# Design review: a three-helix-face minibinder against a tail fiber assembly protein

## The starting design and how it sat

The target was a tail fiber assembly protein from *Lonsdalea quercina*, possibly a single domain of it. The binder was an 82-residue minibinder. Structures and binding outcomes alike were predicted from computed models of the two chains together; nothing here was measured.

Target sequence: MYKFANNSFYYYGMQEEYLAANNWPEGGVDVSDEVFAEFLNPEYGTKLGTDADGNPTWIDDDSIEEMEKSVLANRRDRLMDTATGKISPLQDAVDLEIATDDEIYQLKAWKKYRVELMRTDITSEEIIWPEIPS

Starting design: SDDAIDVLDEFIKEDGGPYPEIIKEKLEEVKEILEEAEEEDEEEVEEKLYRAQMVLIQLLFQLRIISPIAYEKVLKVLEKLQ

In silico complex, binder last:
Amino acid sequence: MYKFANNSFYYYGMQEEYLAANNWPEGGVDVSDEVFAEFLNPEYGTKLGTDADGNPTWIDDDSIEEMEKSVLANRRDRLMDTATGKISPLQDAVDLEIATDDEIYQLKAWKKYRVELMRTDITSEEIIWPEIPS
Amino acid sequence: SDDAIDVLDEFIKEDGGPYPEIIKEKLEEVKEILEEAEEEDEEEVEEKLYRAQMVLIQLLFQLRIISPIAYEKVLKVLEKLQ
């Protein structure tokens, strides 16, 4: 048995803890364990809401998707910055004609990696991140 | 020190939360990932940070149903990792 209020479920078995923390809702509707179970597996792009009768319902929401996109974009940006930091001194060594054979090889590997990063589709269901050069 | 680890630790130790055990297990997983990252070089730190962020987002997806209080706490952890 749960209380549904404030777009949330509050378990009656934990009511004393909620009251001690001053967090038990003043109103809402009682819902069965069966109703609660219907809401344990949210559909992507939705969030828990309240209908006109005070009962739980699904409503549209894109905030989780937006958070995921932000994390993925920030990761690609950080990896791009790392690649640029590796490339810059290697390119200088090549430009000054003092690069070792290993430095020339590493320069090509890091440039390839940075191109692959730029082309990584972060909107895909299955993102394949390129391997960092060793 | 990493403020995110401190917030997670306080959250995991909180008494009387109405959280399924699976939620606490995921929070402990994130804490372990972040603690391991403190001992590693920059490349492994980035990989572990990414893993932790994605676990936290999955957790936010579930917590929206169960507890708005827990949702806000986890959201603060995610923000500290940005």

In the model, the binder's helix 3 did most of the work. Near its start, Glu46 and Glu47 formed salt bridges with the target's Arg78 and Arg75. Further along, Tyr50, Gln53, Ile57 and Leu60 lay against a target helix, touching Val71, Leu72, Met67 and neighbors. Toward its end, Phe61 and Ile65 met a nonpolar area including the target's Phe9, Phe39, Pro42 and Trp58, while Arg64 paired with Asp61. Helix 4 added smaller contacts, such as Pro68 on Ser8.

Each trial below started from the incumbent, the best design up to that point. A variant replaced the incumbent only if it was predicted to bind better.

## Along helix 3 and the nearby loop

Trial 1 tested L60F. The mutation appeared strongly detrimental to predicted binding, and the incumbent stayed. Leu60, in helix 3, had rested against the target's Met67. The model of the variant was too uncertain to show where Phe60 went. Phenylalanine is also nonpolar, so size and shape are likelier culprits than polarity: the larger ring may not have fitted where leucine did.

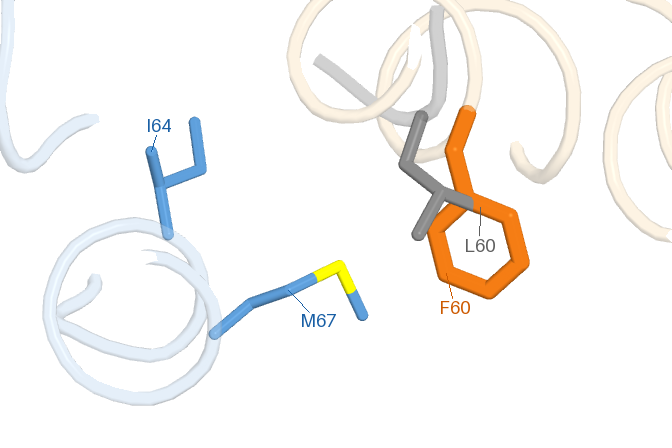
Close-up of L60F beside the target's Ile64 and Met67, with the old side chain gray, the new one orange and the target's residues blue. Here and below, any dashes link polar atoms that lie close in one sampled model; the description keeps to bonds found in a majority of the models.

Trial 2 combined E47W, P68S and L78V. The predicted affinity of the variant, set against the incumbent, came out behind, so none of the three was kept. Glu47 had held a salt bridge with the target's Arg75, Pro68 had touched Ser8, and Leu78 had made only slight contact with Met67. No reliable new contacts could be read from the model. Swapping an acid for tryptophan opposite an arginine gave up a charge pairing, a plausible part of the loss, but the mutations were not separated.

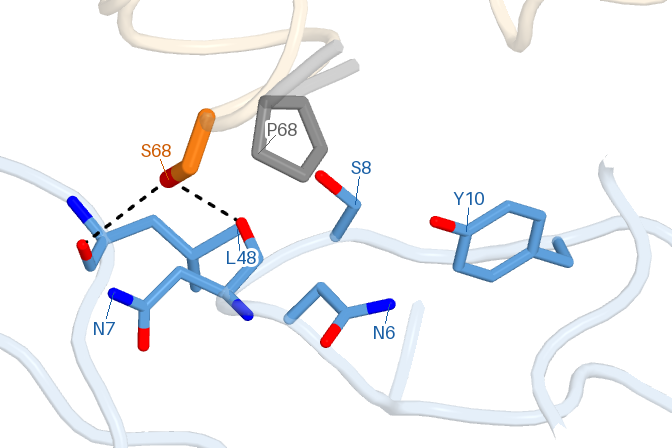
Close-up of P68S with the target's Asn6, Asn7, Ser8, Tyr10 and Leu48.

Trial 3 paired G16A with E43A. When both were introduced into the incumbent, predicted binding was left essentially unchanged, and the incumbent stayed. Gly16, in a loop, had only grazed the target's Met14, and Ala16 made no lasting contact. At the start of helix 3, Glu43 had lain against Ile132, and Ala43 still did. The acid's charge had no partner there, which may be why its removal cost little.

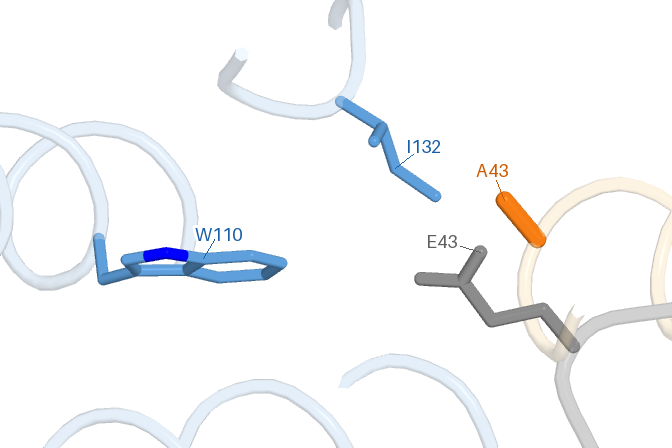
Close-up of E43A with the target's Trp110 and Ile132.

Trial 4 brought together G16K, Y50V and P68D. Logged against the incumbent, the variant was predicted worse, and it was set aside. Tyr50 had been the most connected of the three, covering the target's Val71, Leu72 and Arg75 from helix 3; Gly16 and Pro68 had smaller contacts with Met14 and Ser8. The variant's own pose was not trustworthy. Valine is much smaller than tyrosine and may have covered less of that surface, though the other two mutations could share the blame.

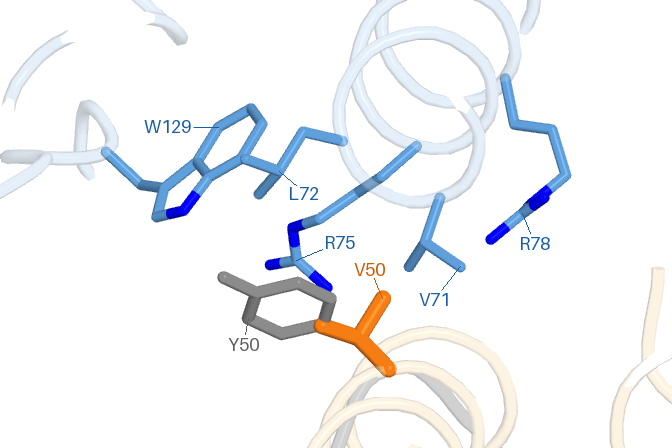
Close-up of Y50V, laid onto the earlier design's pose, with the target's Val71, Leu72, Arg75, Arg78 and Trp129.

Trial 5 joined P18Q to E46D. The pair likely favored complex formation, by prediction, and both mutations were carried forward. Pro18, in the loop before helix 3, had lacked a steady partner; Gln18 now touched the target's Met14. Glu46 had paired with Arg78 alone, whereas Asp46 formed salt bridges with both Arg75 and Arg78 and also touched Leu79. The second charge pairing is a reasonable explanation, but the trial could not divide the credit.

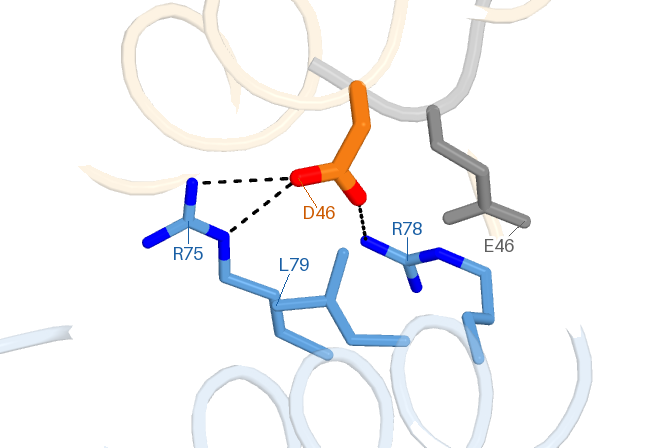
Close-up of E46D with the target's Arg75, Arg78 and Leu79.

## The arginine side of helix 3

Trial 6 tested E43R with Q53Y. Together they appeared severely detrimental to predicted binding, and the incumbent stayed. In this incumbent, Glu43 formed a salt bridge with the target's Lys86, while Gln53 lay against Val71. The variant gave no dependable pose. Arginine would have brought a positive charge toward a lysine, so repulsion may have contributed. Tyr53 was a possible cause as well.

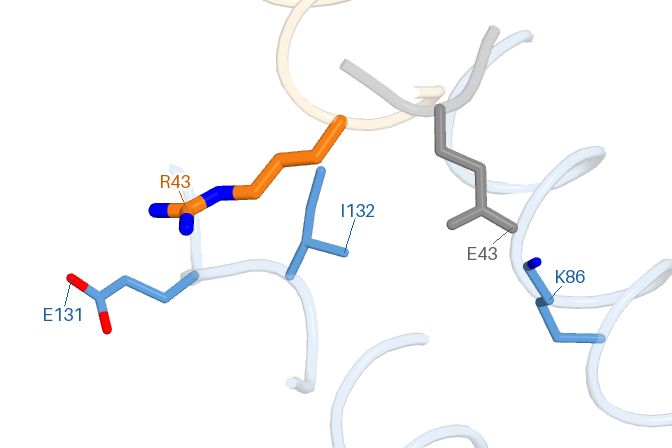
Close-up of E43R with the target's Lys86, Glu131 and Ile132.

Trial 7 put Y50T and Q53W together. The variant's predicted affinity, compared with the incumbent's, came out far behind, and neither mutation was kept. Tyr50 had covered the target's Val71, Leu72 and Arg75, and Gln53 had also touched Val71. Where the new side chains settled was unclear. Threonine lacks the aromatic ring and much of tyrosine's reach, which may have uncovered the nonpolar surface; the bulk of Trp53 was not tested separately.

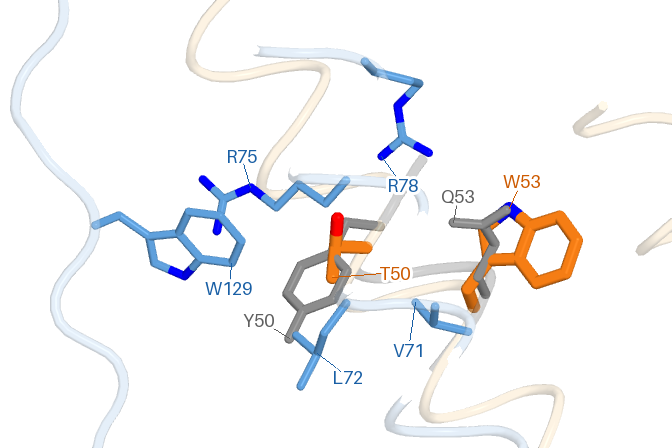
Close-up of Y50T and Q53W with the target's Val71, Leu72, Arg75, Arg78 and Trp129.

Trial 8 combined Y50F, Q53E and F61Q. With all three in the incumbent, predicted binding improved, and all were carried forward. Phe50 kept every one of Tyr50's contacts, with Val71, Leu72 and Arg75. Glu53 held on to Val71 and added a salt bridge with the target's Arg78. Gln61 still covered Pro42 and Ile64. Elsewhere, the binder's Pro20 reached Leu40, Leu49 met Arg78, and Gln62 hydrogen-bonded to Leu40's backbone. The new acid–arginine pairing probably helped, but no mutation was isolated.

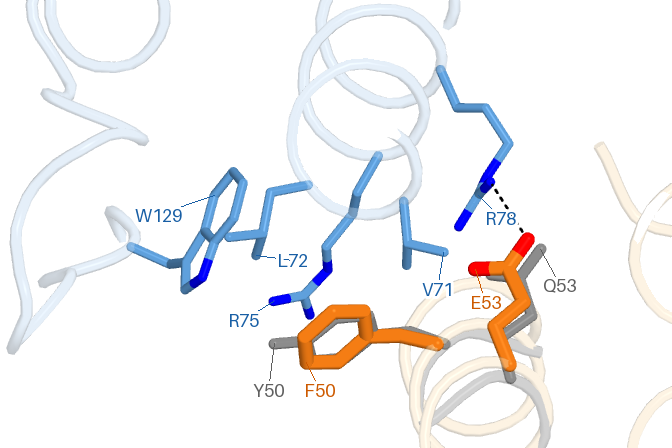
Close-up of Y50F and Q53E with the target's Val71, Leu72, Arg75, Arg78 and Trp129.

Trial 9 tried D46N, Q62N and L78A. Its log entry against the incumbent read worse, again as a prediction, and the variant was dropped. Asp46 had bridged the target's Arg75 and Arg78; Asn46 made hydrogen bonds to Thr82 and Arg78's backbone instead. Asn62 lost Gln62's hydrogen bond to Leu40's backbone, and Ala78 lost a slight touch on Val71. The binder's Glu47 did pick up a salt bridge with Arg75. Loss of the charge at 46 may have mattered, but so may the change at 62.

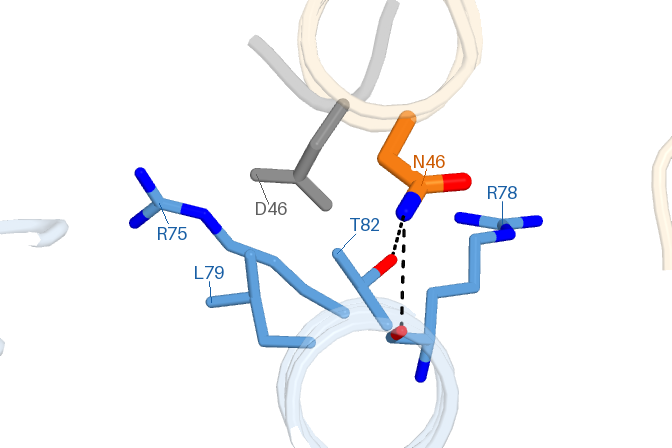
Close-up of D46N with the target's Arg75, Arg78, Leu79 and Thr82.

## The end of helix 3, facing Phe36 and Leu40

Trial 10 combined E42K, I66K and Y71E. The set likely disfavored complex formation, by prediction, and the incumbent stayed. Ile66 had lain on the target's Phe36; Lys66 lost it and only brushed Leu40. Lys42 and Glu71 gave up slight contacts with Thr82 and Met67. Two supporting contacts also vanished, Pro20 on Leu40 and Arg64 on Lys47. A charged side chain is a poor match for a phenylalanine and leucine surface, which may explain part of the loss.

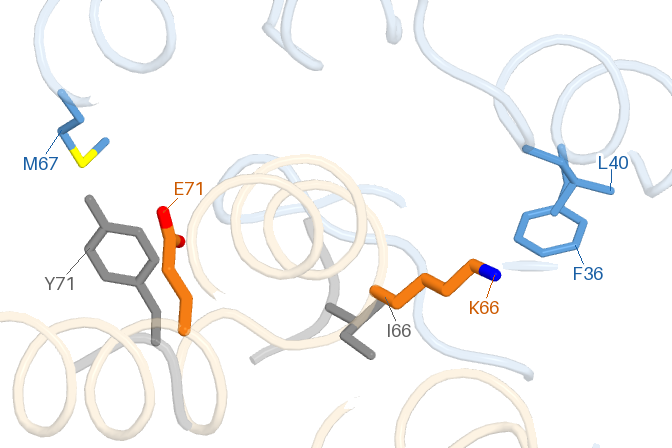
Close-up of I66K and Y71E with the target's Phe36, Leu40 and Met67.

Trial 11 paired P20A with I57F. Both together appeared highly detrimental to predicted binding, and neither was kept. Pro20, in the loop, had touched the target's Phe36 and Leu40, and Ala20 held neither. Ile57 had covered Met67, Glu68 and Val71; Phe57 kept the first two but lost Val71. The binder's Phe50 and Glu53 lost Val71 too. The larger ring may have disturbed its neighbors, although P20A confounds that reading.

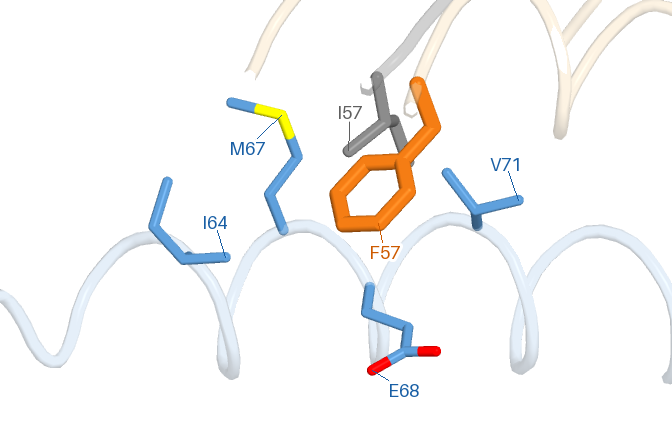
Close-up of I57F with the target's Ile64, Met67, Glu68 and Val71.

Trial 12 joined I66V to I69P. The variant's predicted affinity came out ahead of the incumbent's, and both mutations were carried forward. Val66 stayed on the target's Phe36, as Ile66 had. Residue 69, in helix 4, had no steady target contact either before or after. The contacts therefore do not explain the gain, nor show which mutation produced it.

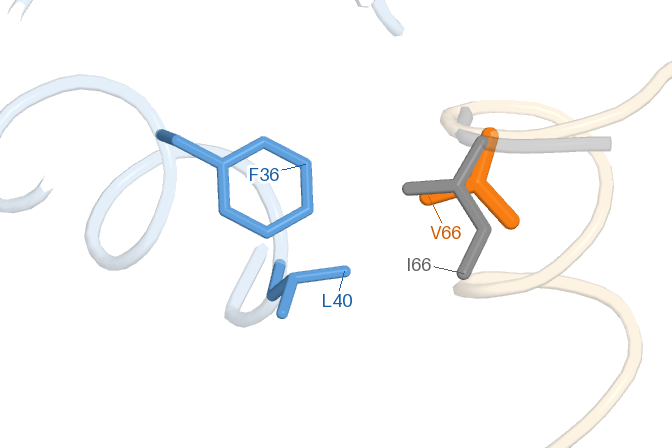
Close-up of I66V with the target's Phe36 and Leu40.

Trial 13 tested Q18G, V66Y and L78I. Their introduction into the incumbent greatly weakened predicted binding, and none was kept. Gly18 only skimmed the target's Met14 and Tyr11, where Gln18 had made a firmer contact with Met14. Tyr66 kept Phe36 and added Tyr2, while Ile78 lost a slight touch on Val71. Other contacts were gained, including Ile65 on Phe39. More contacts did not mean better predicted binding here, and the contact changes do not account for so large a drop.

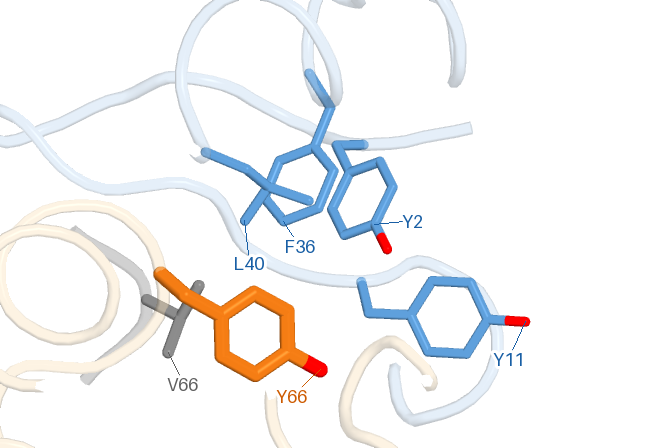
Close-up of V66Y with the target's Tyr2, Tyr11, Phe36 and Leu40.

Trial 14 made a single change, Q62L. The log entry, variant against incumbent, read better as a prediction, and the mutation was carried forward. Gln62 had touched the target's Leu40 and hydrogen-bonded to its backbone. Leu62 gave up that hydrogen bond but covered both Leu40 and Pro42. A nonpolar side chain probably suits these two nonpolar residues better, and here the gain belongs to one mutation.

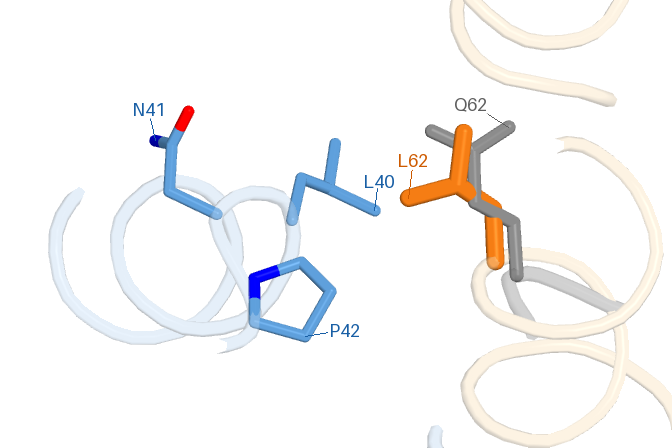
Close-up of Q62L with the target's Leu40, Asn41 and Pro42.

## The Ile65 pocket and the two helix ends

Trial 15 also made a single change, I65A. It likely disfavored complex formation, by prediction, and the incumbent stayed. Ile65 had filled a space among the target's Phe9, Pro42, Leu48 and Trp58. Ala65 lost all four and touched only Phe39. Arg64's hydrogen bond to Thr46's backbone and Tyr71's contact with Met67 disappeared as well. Alanine is probably too small to fill this nonpolar pocket.

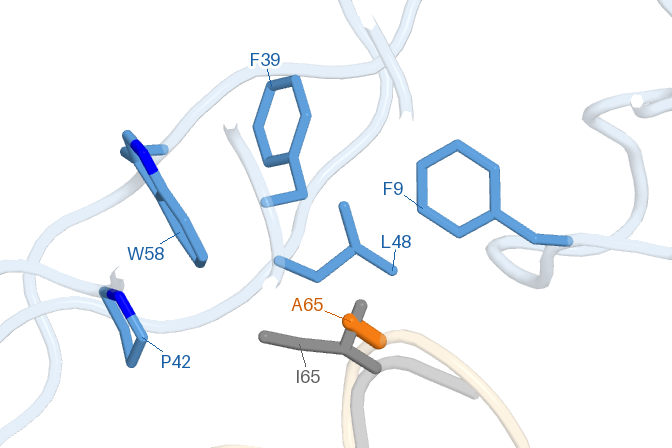
Close-up of I65A with the target's Phe9, Phe39, Pro42, Leu48 and Trp58.

Trial 16 combined E42D and L81E. The pair appeared severely detrimental to predicted binding and was dropped. Glu42 had only grazed the target's Thr82, and Leu81, near the end of helix 4, had only grazed Arg78; their replacements made no steady contact. Farther away, Leu60 lost Met67, and Arg64 lost Ile64 and its hydrogen bond to Thr46's backbone. The edited residues' own contacts were too minor to explain the size of the drop.

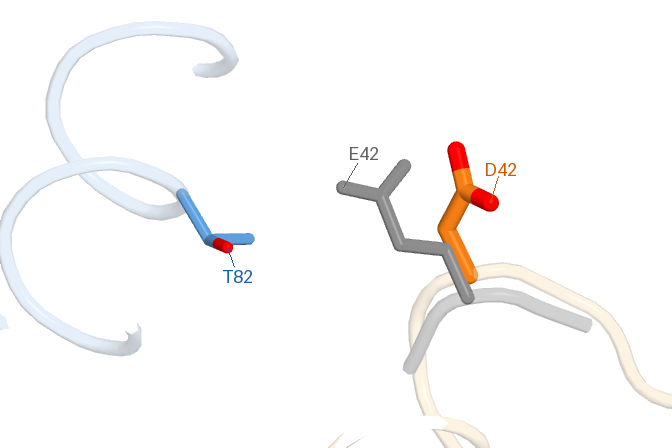
Close-up of E42D with the target's Thr82.

Trial 17 put E43F and D46F together. The variant's predicted affinity came out even with the incumbent's, so the incumbent stayed. Phe43 gained contacts with the target's Leu79, Thr82, Trp110 and Ile132. Phe46 touched Arg78 but lost Asp46's salt bridges with Arg75 and Arg78. The binder's Glu47 picked up a salt bridge with Arg75. New nonpolar contact at 43 may have offset the charge lost at 46.

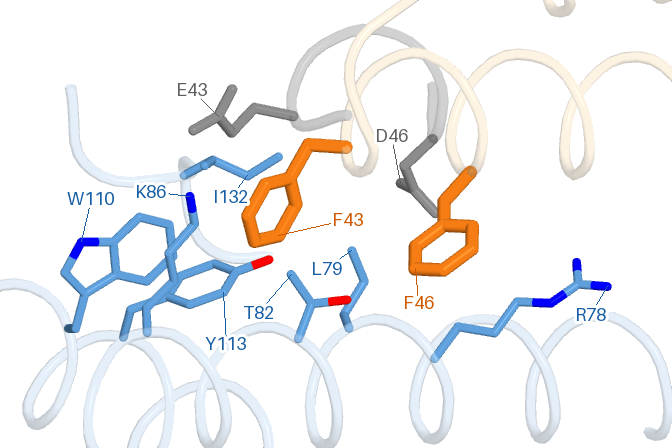
Close-up of E43F and D46F with the target's Arg78, Leu79, Thr82, Lys86, Trp110, Tyr113 and Ile132.

Trial 18 tested D46N, F50A and E53Y. Introduced into the incumbent, they greatly weakened predicted binding, and none was kept. Asp46 and Glu53 had supplied salt bridges to the target's arginines, and Phe50 had covered Val71, Leu72 and Arg75. The variant's pose was too uncertain to trace replacements. Losing two negative charges and an aromatic ring together plausibly explains the drop, without ranking the three.

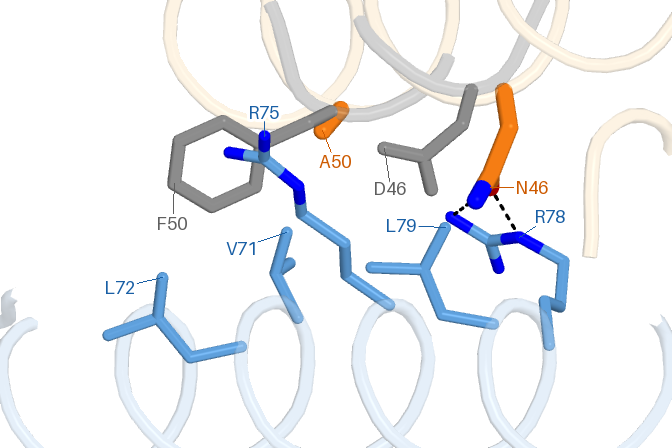
Close-up of D46N and F50A with the target's Val71, Leu72, Arg75, Arg78 and Leu79.

## The final design and what this target wants

The overall best was the design left by trial 14. It carried P18Q, E46D, Y50F, Q53E, F61Q, Q62L, I66V and I69P, and was predicted to bind far better than the start.

Final design: SDDAIDVLDEFIKEDGGQYPEIIKEKLEEVKEILEEAEEEDEEEVDEKLFRAEMVLIQLLQLLRIVSPPAYEKVLKVLEKLQ

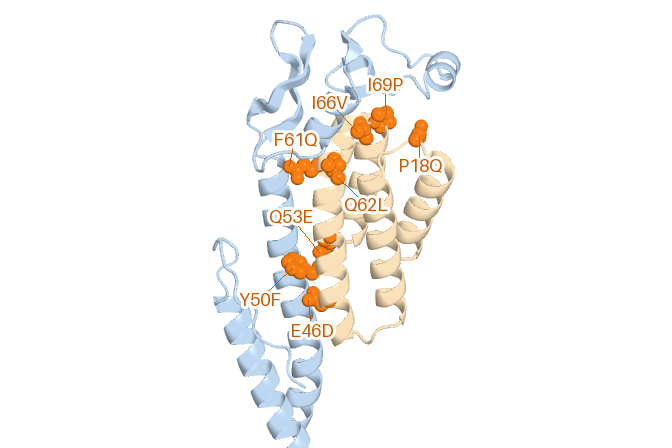
The whole final complex, with the target pale blue, the binder pale orange and the side chains that differ from the start shown as orange spheres.

The clearest lessons came from single changes. The predictions favored leucine at 60, against the target's Met67, over phenylalanine; leucine at 62, against Leu40 and Pro42, over glutamine; and isoleucine at 65, filling the Phe9, Pro42, Leu48 and Trp58 pocket, over alanine.

Other lessons rest on combined mutations and are less certain. Position 50 seemed to want an aromatic ring: phenylalanine sat in an improved design, while valine, threonine and alanine all appeared in weaker ones. Acids at 46 and 53 suited the target's Arg75 and Arg78. Tyrosine or tryptophan at 53 appeared only in much weaker variants, though phenylalanine at 46 broke even alongside E43F. Position 43 tolerated alanine and phenylalanine, but arginine, close to Lys86, is best avoided. At 66, compact valine looked safer than lysine or tyrosine.

Ile57, Pro20 and Pro68 are worth keeping until tested alone, since every change to them fell in a losing combination. The same caution applies to Glu42, Leu78 and Leu81, despite their slight contacts. Overall, the predictions favor a well-fitted nonpolar stretch along helix 3, with acids facing the arginines, and advise against extra bulk at 60 or a cut-down side chain at 65.